Scientist: The target is a carboxypeptidase regulatory-like domain-containing protein from Isosphaeraceae, possibly just one domain of it. The binder is a nanobody.

Target sequence: MKLDVILFSVVGLFAFGCGDETSGPAIYPISGKVLVDGRPAAKAQVSFHALNGPGGETLQPIAIAEADGSFRPSTRFSHDGAPAGNYVVTVVWPKVNLDHGEEVAGPDLLRGKYSDPARSGLTATIKEGENTLPPFQLKTSR

Starting nanobody: QVQLVETGGGLVQPGGSLRLSCTASGFSISDYAMTWYRQAPGKQRELVAVINASGSYTNYTDSVRGRFTISRDNTKNMVYLQMNSLKPEDTAVYYCNVYGFNSWGQGTQVTVSS

This is the structural model for those sequences.
């Protein structure tokens, strides 16, 4: 009666193709919120940069903040979260313009204040299980 | 005006290759994650690839993984999609955008037909 197109098959998921055989680290769900000057930062891009990653190529979870500022990072699948570990967090907040009724990105309203992993000052620790982060409370002031 | 313009599409035989380009004007892409989407006739748009601001992280939908490569040149304000081993099911209009945004330009048509 129901059709579940997201087939989670334990046995049949091993591929022997072009290096698509990833058993990678376990991924744990994350919920967070971004506020700028006390207001939700809709469309902010939130990026997680592993501090203790394997080096070289690393998974970097990315999220887009919703209208209420909430976000759920994605690594491999939509909203699946991130491996456990410590992260530097960066945030860019594009101005949202309208063009023919469609939203388009403009300049970063934070003017780069939180975009450099070496200088953002934002961190997160991800643990096994569900992770609800304290809100990122950002400022536009200098 | 803020604008993203896609080029490089065309007609190609199965197994062939194309390189798509996305040129941004009116803003700098260097701080943003960028995406390629595609829309086949009668289907919803689907995310194809994403690249973070520095270009150090990429990800792909499963149907193109290992065949498509997203890249960027922030000094030229451009994003690319190298498409190899093309299949008829890759036939679509391809669009680039800032990750999380829904504005769609004209796109570039890719047609894979024998």
């Amino acid at each position: 009666m129901k059709l579940d197109v997201i087939l989670f098959s334990v046995v049949g998921l091993f591929a022997f193709g072009c290096g698509d055989e990833t058993s990678g680290p376990a991924i744990y769900p994350i919920s967070g919120k971004v506020l700028v000057d006390g207001r939700p930062a809709a469309k902010a891009q939130v990026s997680f940069h592993a501090l203790n990653g394997p080096g070289g190529e690393t998974l970097q979870p990315i999220a887009i903040a919703e209208a209420d500022g909430s976000f759920r990072p994605s690594t491999r699948f939509s909203h699946d979260g991130a491996p456990a570990g410590n992260y530097v967090v960066t945030v860019v907040w594009p101005k949202v313009n309208l063009d023919h009724g469609e939203e388009v990105a403009g300049p970063d309203l934070l003017r780069g204040k939180y975009s450099d992993p070496a200088r953002s000052g934002l961190t997160a620790t991800i643990k096994e299980g569900e992770n609800t982060l304290p809100p990122f409370q950002l400022k536009t002031s200098r | 005006q803020v604008q993203l313009v896609e080029t490089g599409g065309g007609l190609v035989q199965p197994g062939g290759s194309l390189r798509l380009s996305c040129t941004a004007s009116g803003f700098s892409i260097s701080d943003y994650a960028m995406t390629w989407y595609r829309q086949a006739p009668g289907k919803q748009r689907e995310l194809v690839a994403v690249i973070n601001a520095s270009g150090s992280y990429t990800n792909y939908t499963d149907s193109v993984r290992g065949r498509f490569t997203i890249s960027r040149d922030n000094t030229k304000n451009m994003v690319y999609l190298q498409m190899n081993s093309l299949k008829p099911e890759d036939t679509a209009v391809y669009y680039c955008n800032v990750y999380g945004f829904n504005s769609w330009g004209q796109g570039t048509q890719v047609t894979v037909s024998s």

Where does it sit?

Colleague: Against the target's strands and neighbouring loops. All structures and binding effects here come from computation, not measurement. Numbering runs sequentially along each chain, without an antibody scheme, and substitutions are always in the binder.

Scientist: Take Asn59 to Tyr, Tyr99 to Val, Gly100 to Val and Ser103 to Thr. The original residues hydrogen-bond to target Thr75, Gln45, Lys43 and Glu103, respectively.

Colleague: That mutant is predicted to bind worse, with no reliable pose. Branched side chains may crowd the backbone bonds made by CDR3, but no single substitution can be blamed.

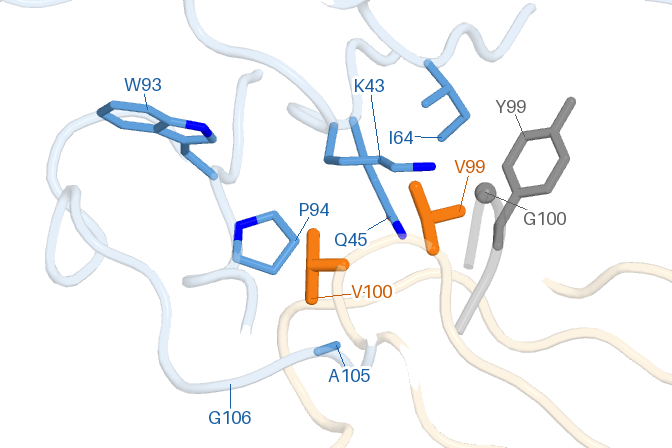
Tyr99 to Val and Gly100 to Val, overlaid on the earlier pose near target Lys43, Gln45 and Ile64, with old side chains gray, new ones orange and target residues blue. The close-ups each come from a single predicted structure, whose polar contacts are dashed; a bond that most other predictions lack is treated as absent in the text.

Scientist: What about Phe27 to Met, Tyr32 to Trp, Tyr99 to Lys and Phe101 to Leu? On the target, Phe27 grazes Ala105, Tyr32 meets Val92 and Pro94, Tyr99 covers Ile62 and Ile64, and Phe101 lies among Lys43, Pro94, Val96 and residues 103 to 105.

Colleague: It is predicted to bind worse, and its placement is uncertain. Changing so many rings together may spoil the hydrophobic fit.

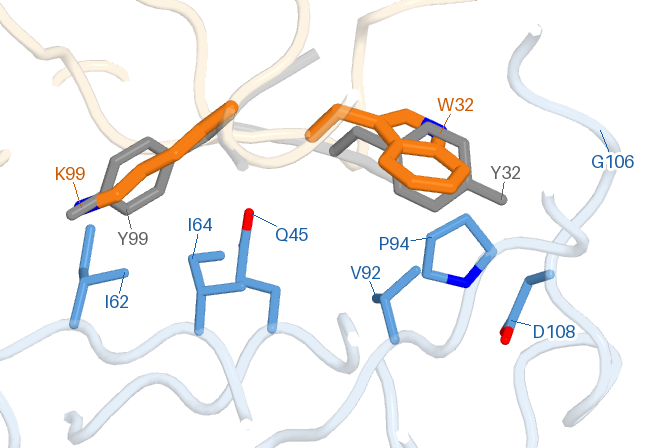
Tyr32 to Trp and Tyr99 to Lys near target Ile62, Ile64, Val92 and Pro94.

Scientist: And Ala33 to Phe, in CDR1? The alanine only makes a backbone hydrogen bond to target Gln45.

Colleague: This one is predicted to bind better and becomes the best design so far. The bond stays, and the ring rests against target Gln45, Val46, Ser47, Ile62 and Ile64, probably covering strand surface that alanine cannot reach.

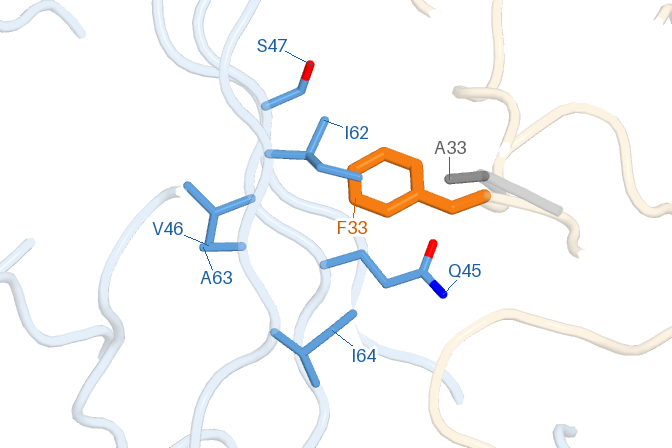
Ala33 to Phe beside target Gln45, Val46, Ser47, Ile62 and Ile64.

Scientist: From there, Tyr99 to Asn? This CDR3 tyrosine lies over target Ile62 and Ile64, its backbone bonded to Gln45.

Colleague: The mutant is predicted to bind far worse and has no dependable pose. A small polar amide is probably a poor partner for those isoleucines.

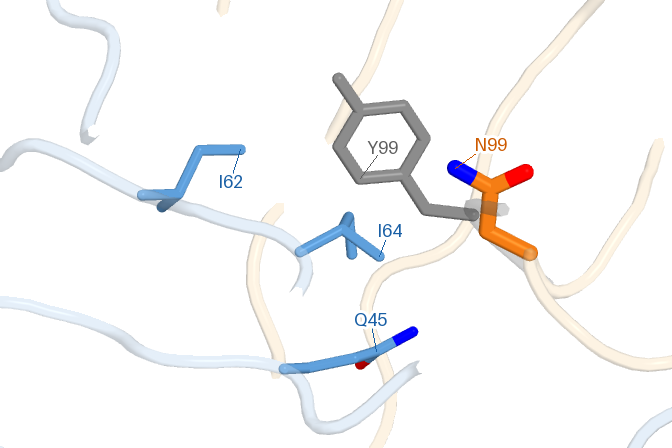
Tyr99 to Asn, overlaid on the earlier pose by target Gln45, Ile62 and Ile64.

Scientist: Consider Tyr32 to Phe with Phe33 to Tyr. Tyr32 touches target Val92 and Pro94 and bonds to the backbone of Gly106 and Asp108, while Phe33 covers the surface around Ser47.

Colleague: The pair is predicted to bind far better, so both carry forward. Phe32 gives up those bonds but keeps its packing, and Tyr33 hydrogen-bonds to target Ser47 and Gln60. The pose moves, bringing binder Phe27 against target Gly106 and Pro107. The hydroxyl may be more useful at 33, though either substitution could be responsible.

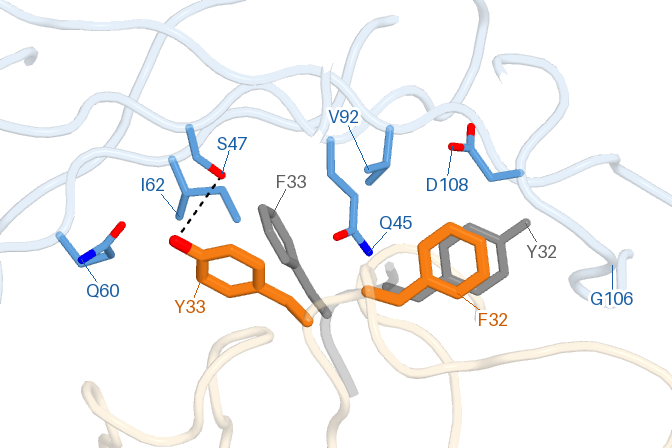
Tyr32 to Phe and Phe33 to Tyr near target Ser47, Gln60, Val92 and Asp108.

Scientist: How about Phe27 to Leu, Ser56 to Tyr, Tyr57 to Thr and Phe101 to Trp? Phe27 has those new contacts, Ser56 has no steady partner, Tyr57 meets target Thr58 and Gln60, and Phe101 sits by Pro94 and Val96.

Colleague: Together they are predicted to bind far worse, without a trustworthy pose. Tryptophan may be too bulky there, but that isn't tested alone.

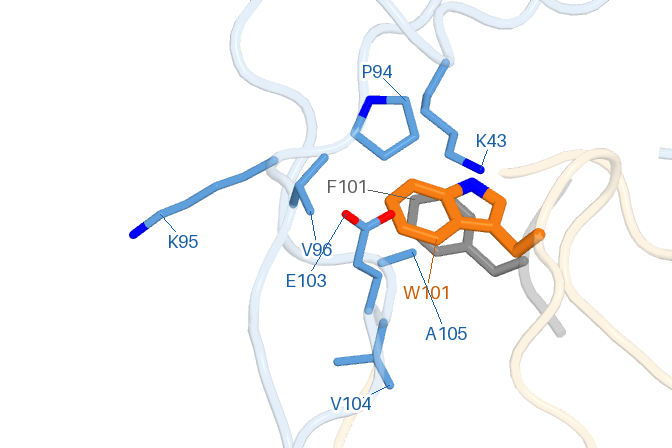
Phe101 to Trp among target Lys43, Pro94, Val96 and Val104.

Scientist: Then Tyr33 to Leu, Val50 to Trp, Tyr57 to Asn and Phe101 to Glu? Val50 touches target Leu13, and the rings sit as before.

Colleague: That mutant is also predicted to bind far worse, and no clear pose emerges. Glutamate at 101 would put a charge in a largely hydrophobic spot near target Glu103, which is one possible cause.

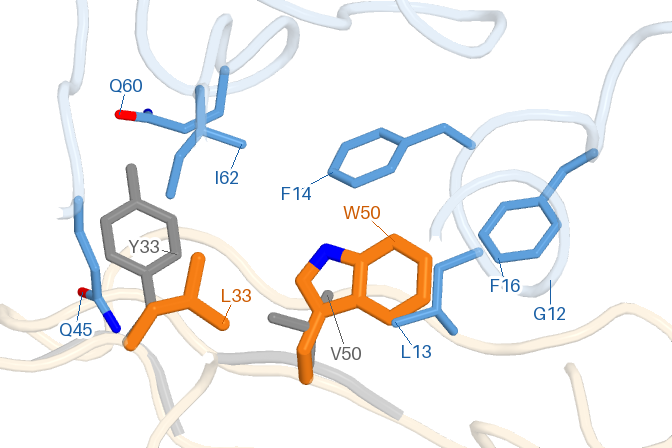
Tyr33 to Leu and Val50 to Trp, overlaid on the earlier pose near target Leu13, Gln45 and Ile62.

Scientist: What of Asn102 to Gly? This CDR3 asparagine has no lasting target contact.

Colleague: It is predicted to bind far worse. Glycine only brushes target Glu103, and as the pose shifts, binder Leu47 and Tyr99 lose target Leu13 and Phe14. Perhaps glycine loosens the loop, since the residue's own contacts don't explain it.

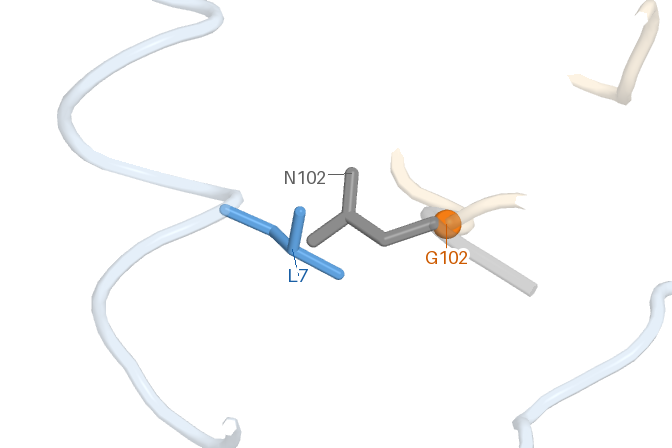
Asn102 to Gly, shown with target Leu7.

Scientist: And Phe27 to Asn? That CDR1 ring rests on target Gly106 and Pro107.

Colleague: The mutant is predicted to bind worse. Asn27 keeps only Pro107. The binder's Val2 gains a backbone bond to target Ala105, but its Asp31, Tyr33 and Tyr99 lose packing, which may outweigh that in this design.

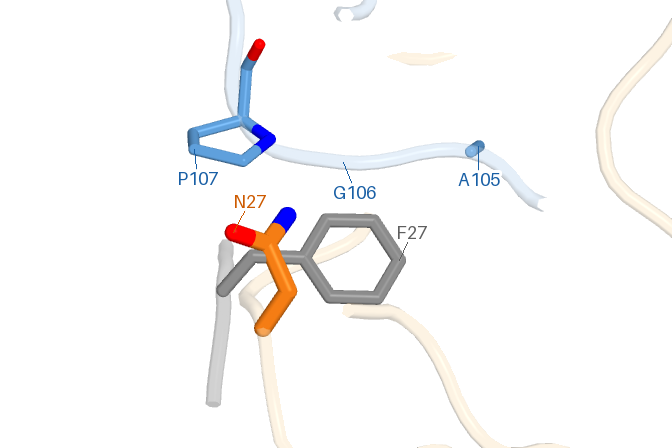
Phe27 to Asn beside target Ala105, Gly106 and Pro107.

Scientist: Take Phe27 to His, Tyr33 to Leu, Tyr57 to Lys and Asn59 to Asp. On the target, the old residues touch Pro107, Ser47, Gln60 and Phe16, respectively.

Colleague: It is predicted to bind about as well, and the best design so far stays. In a shifted pose, His27 retains target Pro107, Leu33 meets Gln45 and Ile62, Lys57 reaches Glu57 and Gln60, and Asp59 skims Thr75. New contacts at the binder's N-terminus may offset the losses. Position 33 apparently can do without a ring here.

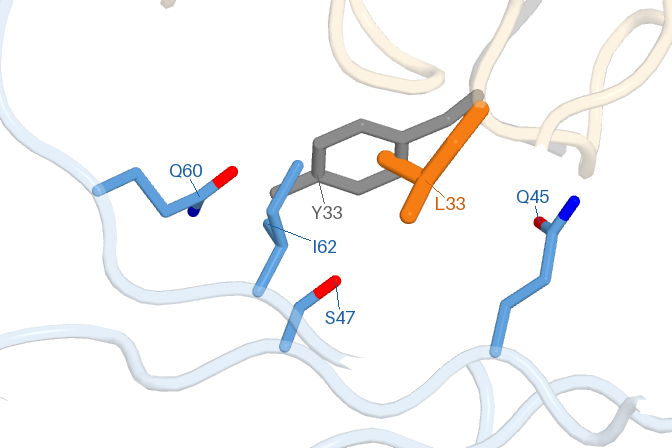
Tyr33 to Leu near target Gln45, Ser47, Gln60 and Ile62.

Scientist: What does Val50 to Ile do? This CDR2 valine leans on target Leu13.

Colleague: That mutant is predicted to bind better and is now the best design so far. The pose adjusts, and Ile50 meets target Phe14 instead. The extra carbon may suit this hydrophobic stretch in that pose.

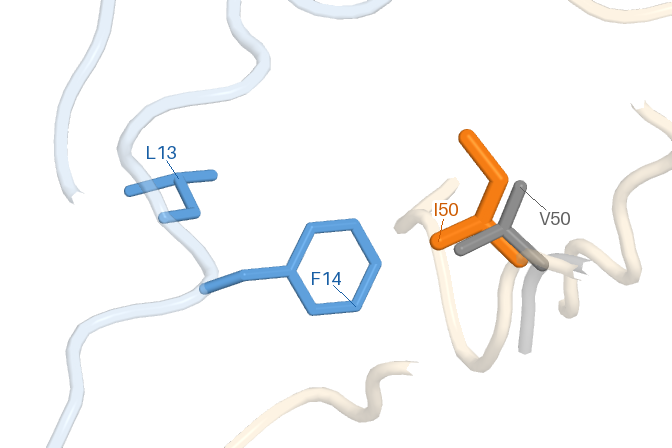
Val50 to Ile beside target Leu13 and Phe14.

Scientist: And Asp31 to Glu with Gly100 to Asp? Asp31 bonds to target Ser115 and lies near the like-charged Asp108. Gly100 makes its backbone bond to target Lys43.

Colleague: They are predicted to bind far worse, with no convincing pose. Glutamate keeps the like charge, and aspartate adds bulk where there was no side chain. Either could matter.

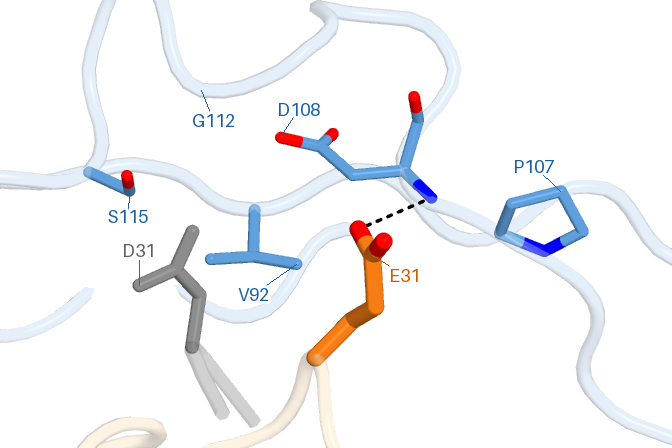
Asp31 to Glu near target Asp108 and Ser115.

Scientist: Consider Phe27 to Asn, Tyr33 to Phe, Ile50 to Val and Ser56 to Asp. On the target, Phe27 touches Gly106 and Pro107, Tyr33 bonds to Gln60, Ile50 meets Phe14, and Ser56 grazes Glu57.

Colleague: The combination is predicted to bind better, and all of it carries forward. The pose shifts: Asn27 touches target Pro107, Phe33 covers Gln45, Val46 and Ile62, Val50 finds Phe16, and Asp56 lightly brushes Thr58 and Gln60. The binder's N-terminus gains hydrogen bonds, and its Asp31 escapes target Asp108. Asn27 and Val50 each fared worse in earlier comparisons, so context probably matters, and no substitution earns the credit alone.

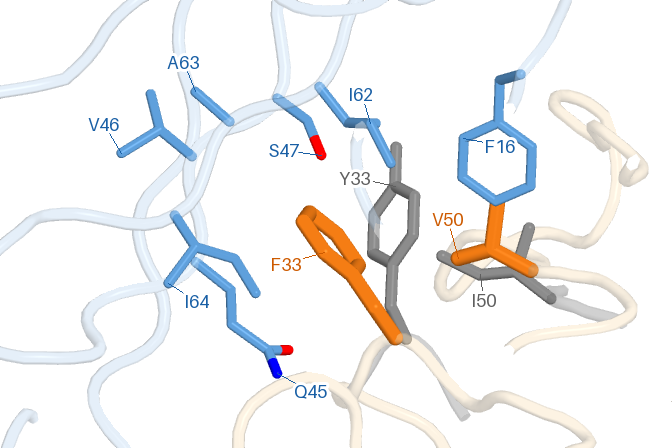
Tyr33 to Phe and Ile50 to Val near target Phe16, Gln45, Val46 and Ile62.

Scientist: How about Asp31 to Leu, Asp56 to Gly, Phe101 to Arg and Asn102 to Ile? Asp31 now touches target Val92, Asp56 has only those light contacts, Phe101 remains by Pro94 and Val96, and Asn102 bonds to the backbone of Glu103.

Colleague: This mutant is predicted to bind far worse and cannot be placed reliably. Trading the ring at 101 for a charge is a plausible cause, though not an isolated one.

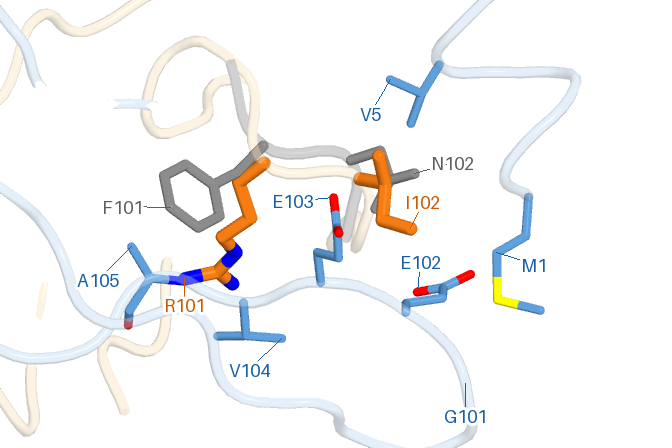
Phe101 to Arg and Asn102 to Ile, overlaid on the earlier pose near target Glu102, Glu103 and Val104.

Scientist: And Tyr57 to Phe? This CDR2 tyrosine lies against target Gln60, Ile62 and Thr75 and bonds to the Thr75 backbone.

Colleague: Without the hydroxyl, the design is predicted to bind worse. Phe57 keeps only Ile62, and binder Asn59 loses its bond to target Arg76. The hydroxyl probably holds CDR2 against that loop in this pose.

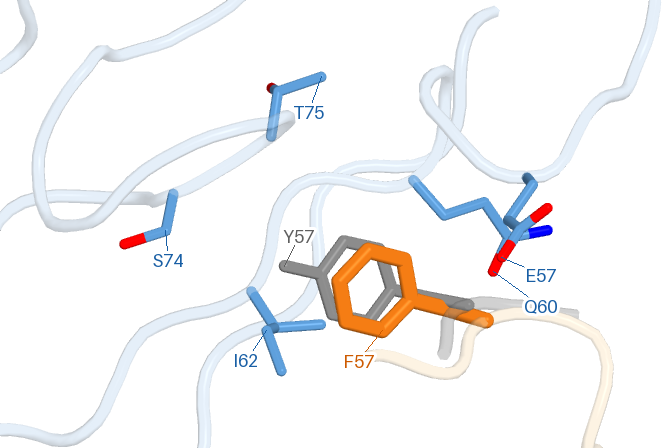
Tyr57 to Phe near target Gln60, Ile62 and Thr75.

Scientist: What about Gly100 to Asp alone, at the backbone bond to target Lys43?

Colleague: It is predicted to bind far worse, with no credible pose. Aspartate may be too large there, or repelled by nearby target Glu102 and Glu103. This could also account for the earlier result with Glu31.

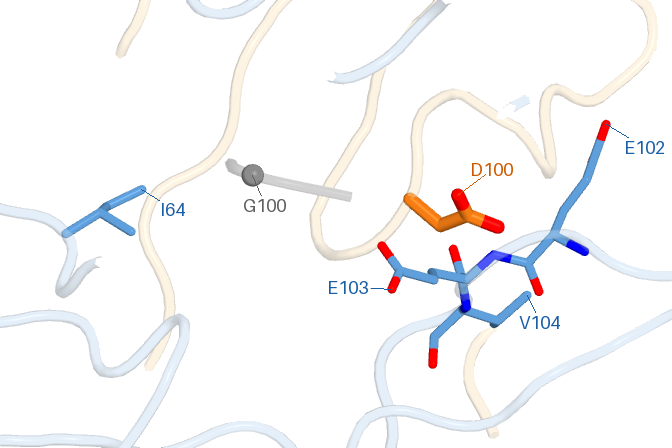
Gly100 to Asp, overlaid on the earlier pose near target Ile64, Glu102 and Glu103.

Scientist: And Gly100 to Ser, at that same bond?

Colleague: Predicted binding is about the same, so glycine stays. Ser100 keeps the bond to target Lys43, while binder Tyr99 loses its bond to Gln45 and Asn102 gains packing with Glu103. A small neutral side chain seems to fit.

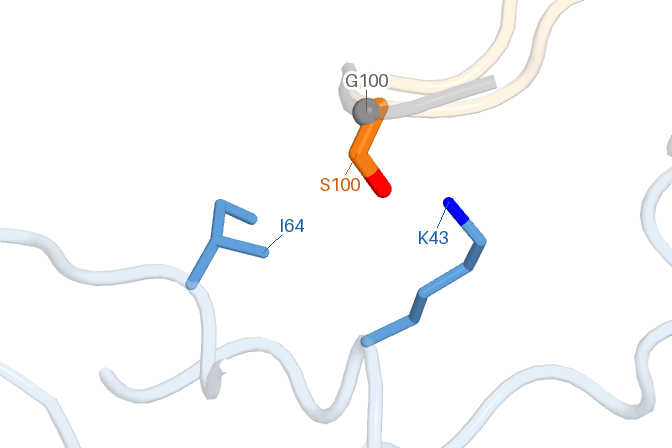
Gly100 to Ser beside target Lys43 and Ile64.

Scientist: Which design is best overall?

Colleague: The one carrying Phe27 to Asn, Tyr32 to Phe, Ala33 to Phe and Ser56 to Asp. It has a confidently modelled interface and is predicted to bind far better than the start.

Final nanobody: QVQLVETGGGLVQPGGSLRLSCTASGNSISDFFMTWYRQAPGKQRELVAVINASGDYTNYTDSVRGRFTISRDNTKNMVYLQMNSLKPEDTAVYYCNVYGFNSWGQGTQVTVSS

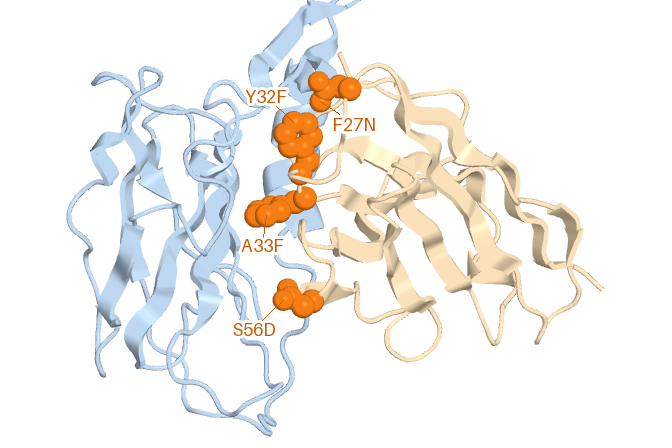
The whole final complex, with the target pale blue, the binder pale orange and side chains that differ from the start as orange spheres.

Scientist: So what does this target want from a binder?

Colleague: The predictions favor hydrophobic side chains on its strands, anchored by backbone bonds from binder positions 33, 99, 100 and 103. They favor Phe32 against target Val92 and Pro94, a large residue such as Phe or Tyr at 33, and Tyr99 over target Ile64. Phe101 spans target Pro94, Val96 and Val104, and every mutant replacing it fares worse, though always alongside other changes.

In CDR2, they favor Val or Ile at 50 and, in the final pose, Tyr57 with its hydroxyl toward target Thr75. Position 100 suits Gly or Ser. Avoid Asn at 99, Asp at 100 and Gly at 102, and judge positions 27 and 50 together with the rest of the design, because their preferences appear to change with the pose.